# Mutating a nanobody against an ETS domain-containing protein

Our target is an ETS domain-containing protein: MPNQGSGQIQLWQFLLELLADAASNAHCIAWEGGSGEFKLVDPDEVARKWGERKSKPNMNYDKLSRALRYYYDKNIMTKVHGKRYAYKFDFQGLAQACQNSMNGGSEISSAVQSLTPYQNSTLGL

Our starting nanobody, numbered sequentially along the chain, is: QLQLVESGGGLVQAGGSMRLSCAASRNFILYIVGWHRQAPGKQRELVAKILVEIIGYADSVKGRFTISRDNTKNTVYLQMNSLKVEDTAVYYCAAYNLRSRKEYWGQGTQVTVSS

Predicted structure:
Amino acid sequence: MPNQGSGQIQLWQFLLELLADAASNAHCIAWEGGSGEFKLVDPDEVARKWGERKSKPNMNYDKLSRALRYYYDKNIMTKVHGKRYAYKFDFQGLAQACQNSMNGGSEISSAVQSLTPYQNSTLGL
Amino acid sequence: QLQLVESGGGLVQAGGSMRLSCAASRNFILYIVGWHRQAPGKQRELVAKILVEIIGYADSVKGRFTISRDNTKNTVYLQMNSLKVEDTAVYYCAAYNLRSRKEYWGQGTQVTVSS
Repeated sequence: MPNQGSGQIQLWQFLLELLADAASNAHCIAWEGGSGEFKLVDPDEVARKWGERKSKPNMNYDKLSRALRYYYDKNIMTKVHGKRYAYKFDFQGLAQACQNSMNGGSEISSAVQSLTPYQNSTLGL
Repeated sequence: QLQLVESGGGLVQAGGSMRLSCAASRNFILYIVGWHRQAPGKQRELVAKILVEIIGYADSVKGRFTISRDNTKNTVYLQMNSLKVEDTAVYYCAAYNLRSRKEYWGQGTQVTVSS
């Protein structure tokens, strides 16, 4: 594990931090529409804040948007069709992302498991 | 690190209402916070969950239960209306830290719905 990659903040976590503090951030990112839907009100400002957080002064929206497209493929987010810069978090995809990013093990926490659909069990647990 | 204390459980008549509280020892807005319940002889099931403003409910409680939060008090609530005997269970508050990936559970509070 060169350079301790564990514990690095990921873009989806950062976006949730911004959304949690609307008093500071509503000018650039805000919840909008249904549960989990949000909009990049000012995408360039979100990219600037992300670059500041990661100490990457060359961060811009083009780079950020490519990372968001990766999240579509991983089901962390979906695009809200028909609305510009609008996205929706997916609880199942977030749970999987938390599990996949854990270092040092594959243990599944009870809280993360509770975010996935339960299946009916025939075992009588 | 994080301590969760449930309160508000007890005995209630069918059709009644009850509000559970889950108070955290510190800010937990970036946690996935869930209310779970376990009835006697049944598996524990998720009832409601909240992450910032993202909310989800089990089908069995939609329209009757409401999860909410008060960040000034570091507390998440479960308002339970139109209670049924089958809602009888121990209710647990759980929180999963998205950054540290640690999870925390309260000790549970009993809810008993009598006919």

Every structure and binding effect here is a model prediction, not an experimental finding.

## 1. E53->D and R99->Y

The predicted effect of E53->D with R99->Y on binding is strongly unfavorable. In the starting binder, E53 of CDR2 rests against target W31, and R99 of CDR3 forms a salt bridge with target E17. The mutant cannot be placed reliably. Aspartate has less reach and tyrosine has no charge, so either could be responsible.

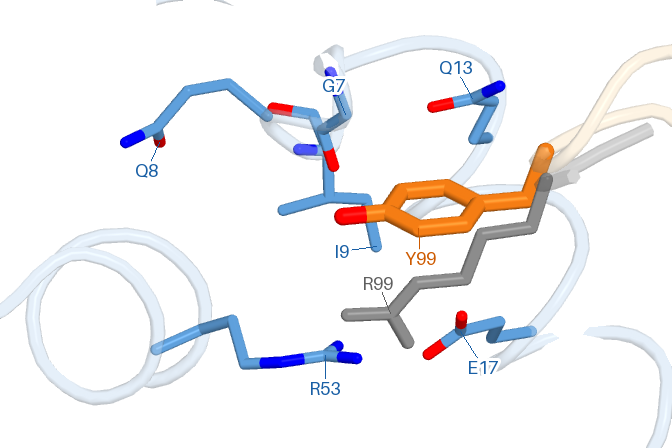
R99->Y is overlaid on the earlier pose near target Q13, E17 and R53, with the old side chain gray, the new one orange and the target blue. These views use one predicted model apiece and draw its polar contacts as dashes; a bond that most other predictions lack is treated as absent in the text.

## 2. E53->Y and E103->N

E53->Y with E103->N leaves us a much weaker predicted binder. Besides altering the contact with target W31, we replace binder E103, which hydrogen-bonds to the backbone of target S110. No dependable pose emerges, so we cannot tell which change matters.

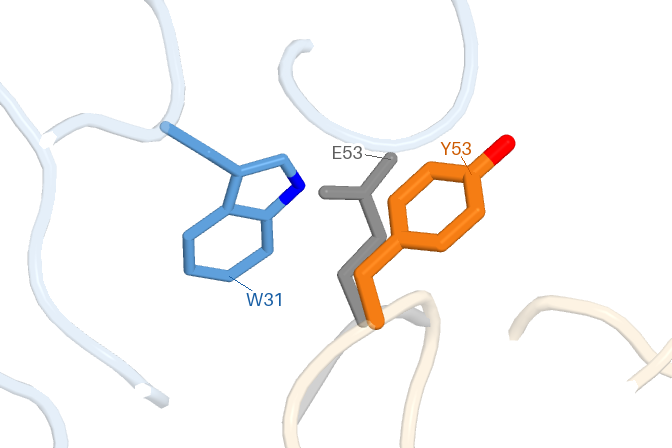
E53->Y is overlaid on the earlier pose beside target W31.

## 3. V52->L and Y96->R

According to the model, V52->L with Y96->R makes the nanobody bind far worse. Binder V52 touches target A20 and W31, while binder Y96 lies across a largely nonpolar target patch including C98, M102 and V112. A charge may be unwelcome there, but we have no trustworthy pose to check.

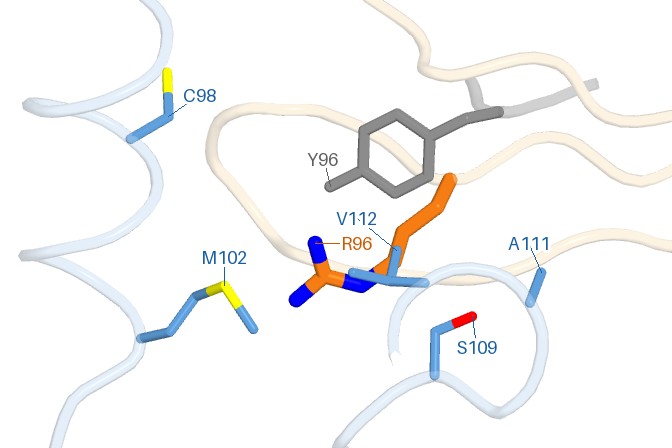
Y96->R appears with target C98, M102, S109, A111 and V112.

## 4. I29->H

For I29->H, the computed effect on binding is unfavorable. This CDR1 isoleucine leans on A20 in a target helix, and with histidine the binder's placement becomes uncertain. Alanine offers only a methyl group, which probably suits a hydrocarbon neighbor better than a polar ring.

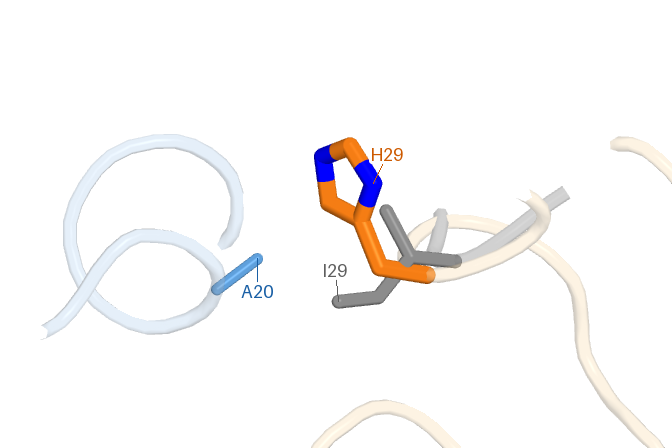
I29->H is shown beside target A20.

## 5. L51->M and E103->L

L51->M with E103->L gives a much weaker binder in the model. Beforehand, binder L51 sits against target F91, and binder E103 makes a hydrogen bond that a leucine side chain cannot. Without a credible mutant pose, the two effects remain tangled.

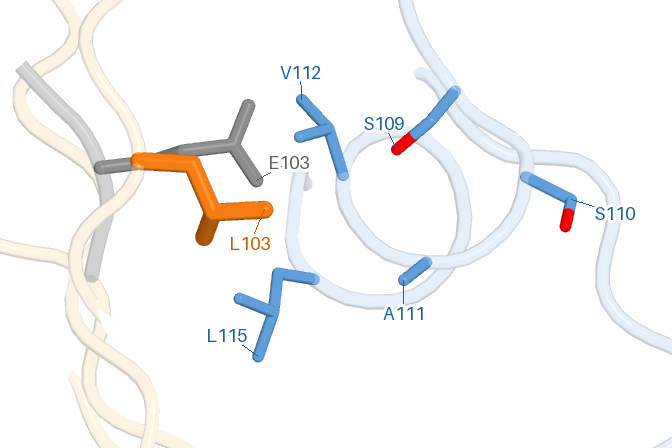
E103->L appears with target S110, A111, V112 and L115.

## 6. V52->L and R101->G

V52->L with R101->G is predicted to make the nanobody bind better. The longer leucine keeps target A20 and W31 and also reaches L16. Glycine gives up arginine's hydrogen bonds to target S101 and only grazes the surface. The pose shifts, bringing binder I32 onto target F91 and binder Y96 onto target L115.

Fuller packing could help, as could a more flexible CDR3, so we credit the pair. Both mutations go into the working design, the one we build on.

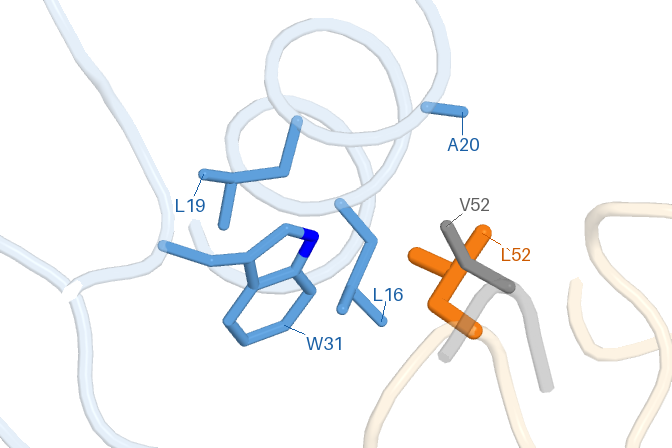
V52->L is shown among target L16, L19, A20 and W31.

## 7. G56->R and R99->H

The prediction rates G56->R with R99->H as strongly unfavorable for binding. Binder G56 only brushes target F91 and L125, while binder R99 touches target I9 and pairs with E17. The mutant finds no convincing pose. Arginine may crowd the space at 56, or the mostly neutral histidine may forfeit the salt bridge.

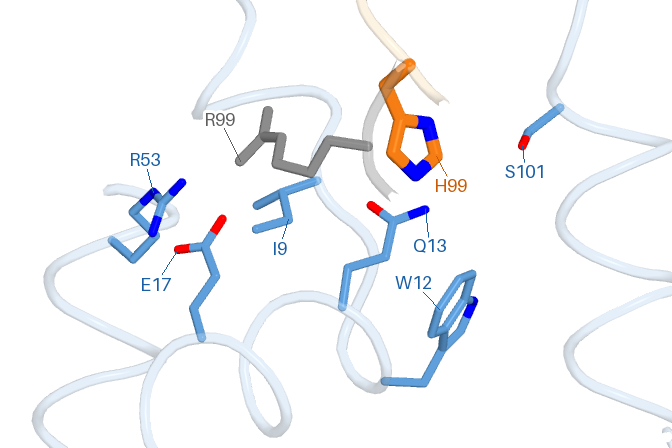
R99->H appears with target I9, Q13, E17 and R53.

## 8. L51->V and L98->D

L51->V with L98->D leaves a far weaker predicted binder. In the working design, L51 meets target F91, and L98 nestles against target W12 and C98. The new pose is unresolved, but burying aspartate beside those nonpolar side chains is plausibly costly, and valine may fall short of its partner.

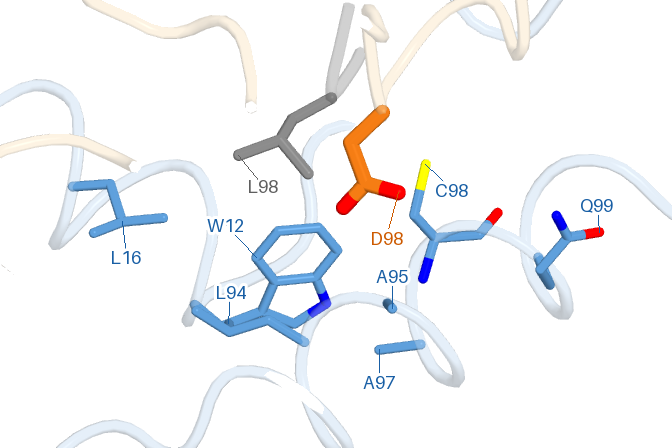
L98->D is overlaid on the earlier pose near target W12, L94 and C98.

## 9. L98->A and E103->L

We expect L98->A with E103->L to make the nanobody bind far worse. Alanine removes most of the side chain that meets target W12 and C98. Binder E103, in the working design's shifted pose, lies against target A111, V112 and L115. Lost packing at 98 is a reasonable suspect, though a double mutant with no reliable pose cannot establish it.

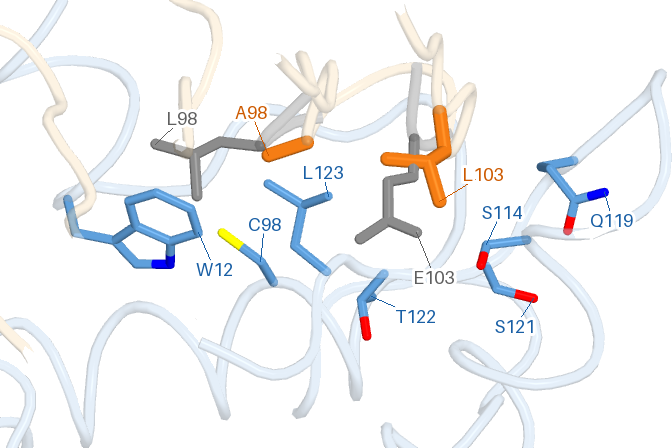
L98->A and E103->L appear with target W12, C98, S114 and T122.

## 10. G56->W and A94->K

The modelled effect of G56->W with A94->K on binding is strongly unfavorable. Both original residues are small and scarcely reach the target, with binder A94 just skimming target L115. The model cannot settle on a pose, perhaps because tryptophan's bulk or lysine's charge is hard to accommodate.

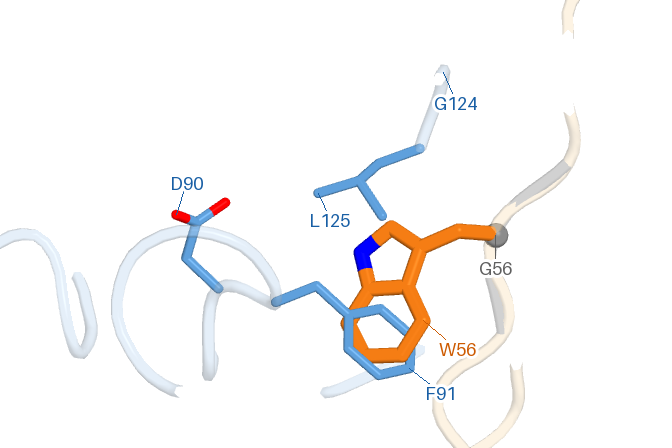
G56->W is overlaid on the earlier pose near target D90, F91 and L125.

## 11. Y96->R

Y96->R alone leaves a much weaker predicted binder. The tyrosine covers target C98, V112 and L115, and with arginine we lose any dependable placement. This time the mutation is isolated: in the present working design, that nonpolar patch seems to prefer an aromatic ring to a charged chain.

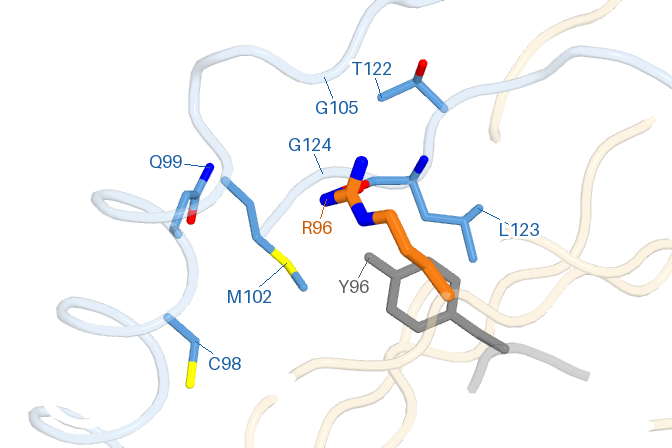
Y96->R is shown with target C98, Q99 and M102.

## 12. I54->F

In the model, I54->F makes the nanobody bind far worse. Binder I54 sits among the target's aromatic W31, F89 and F91. You might expect another ring to fit in, yet no clear pose results. Presumably shape matters here, and phenylalanine is too broad and rigid.

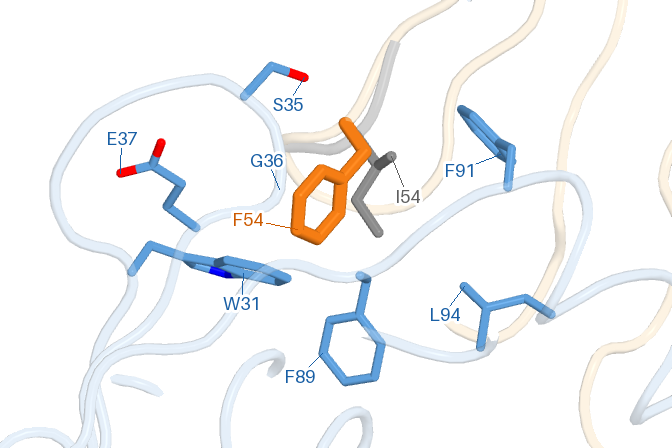
I54->F is overlaid on the earlier pose among target W31, F89 and F91.

## 13. L30->F and Y57->L

The computed effect of L30->F with Y57->L on binding is strongly unfavorable. Locally, little seems amiss: binder F30 keeps target L16 and E17 and adds A20, while position 57 loses only a glancing touch on target L125.

But look further out. The pose shifts, and despite some new contacts, binder L98 leaves target W12, binder Y96 leaves target L115, and the salt bridge to target E17 breaks. Those losses may outweigh the gains.

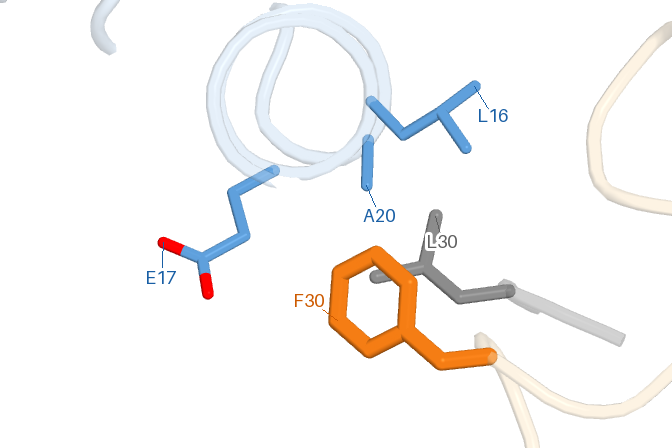
L30->F appears beside target L16, E17 and A20.

## 14. I54->M

I54->M gives us a stronger predicted binder. Methionine retains target W31, F89 and F91 and adds G36, D90 and L94. As the pose adjusts, binder L98 also reaches target L94, while binder Y96 lets go of target L115.

A flexible, unbranched chain can probably thread between the rings in a way that neither isoleucine nor phenylalanine can. M54 joins the working design.

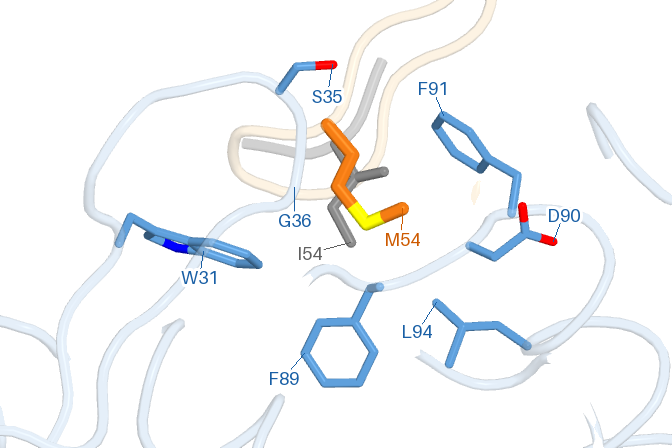
I54->M is shown among target W31, G36, F89, D90, F91 and L94.

## 15. V33->I and Y96->R

V33->I with Y96->R is predicted to make the nanobody bind about the same. Neither residue at binder position 33 holds a steady target contact. Binder Y96 now touches target A95 and C98 and hydrogen-bonds to Q99; arginine lies against C98 and Q99 without that bond. Elsewhere, binder I32 and L46 gain contacts as L30 and M54 lose some.

Why is arginine tolerated now? Its surroundings may have become more polar, or V33->I may compensate. The working design stays unchanged.

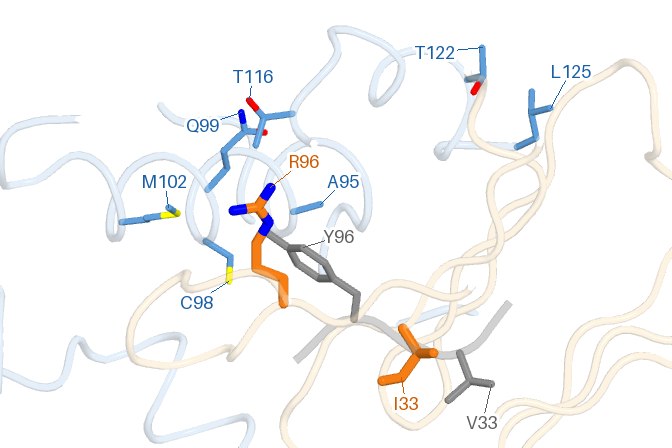
Y96->R and V33->I appear with target A95, C98, Q99 and M102.

## 16. G56->E and E103->L

The predicted effect of G56->E with E103->L on binding is favorable. Glutamate rests on target F91, probably through its methylene groups, where glycine hardly reached. Position 103 trades a faint touch on target T122 for packing against A111, a natural partner for leucine. Binder G101 also gains a backbone hydrogen bond to target Q99.

We keep both mutations, without knowing each one's share. Notice that E103->L also appeared in two poor mutants, so a pair's result need not describe each member.

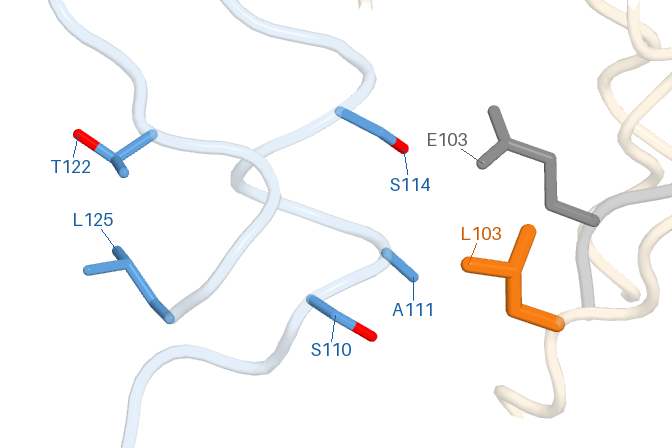
E103->L is shown with target S110, A111, S114 and T122.

## What this target wants from a binder

Our best design carries V52->L, I54->M, G56->E, R101->G and E103->L. It has a confidently modelled interface and is predicted to bind far better than the start.

Its sequence is: QLQLVESGGGLVQAGGSMRLSCAASRNFILYIVGWHRQAPGKQRELVAKILLEMIEYADSVKGRFTISRDNTKNTVYLQMNSLKVEDTAVYYCAAYNLRSGKLYWGQGTQVTVSS

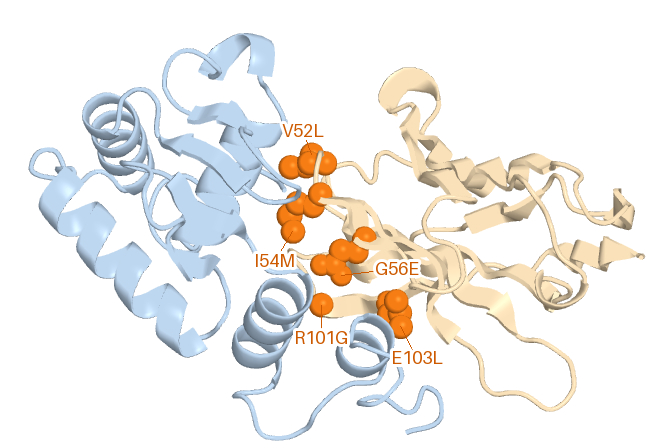
The final complex shows the target in pale blue, the binder in pale orange and the mutated side chains as orange spheres.

The predictions favor well-fitted nonpolar packing around target W31, F89 and F91, supplied mainly by CDR2. The clearest lesson is binder position 54, where flexible methionine improves on isoleucine and phenylalanine does far worse. Binder L51 and L52, with L30 of CDR1, extend the packing to target L16, while binder I55 makes a backbone hydrogen bond to target S35.

In CDR3, they favor keeping leucine at 98 against target W12 and L94, and tyrosine at 96 against target A95, C98 and Q99. Binder L52 with G101, and E56 with L103, are supported only as pairs.

What should we avoid in the binder? The predictions argue against histidine at 29 and phenylalanine at 54, and arginine at 96 at best breaks even. More tentatively, because the evidence comes from double mutants, they discourage a small or charged residue at 98, arginine or tryptophan at 56, and replacing L30, L51, E53 or R99, although R99's salt bridge is not among the final contacts.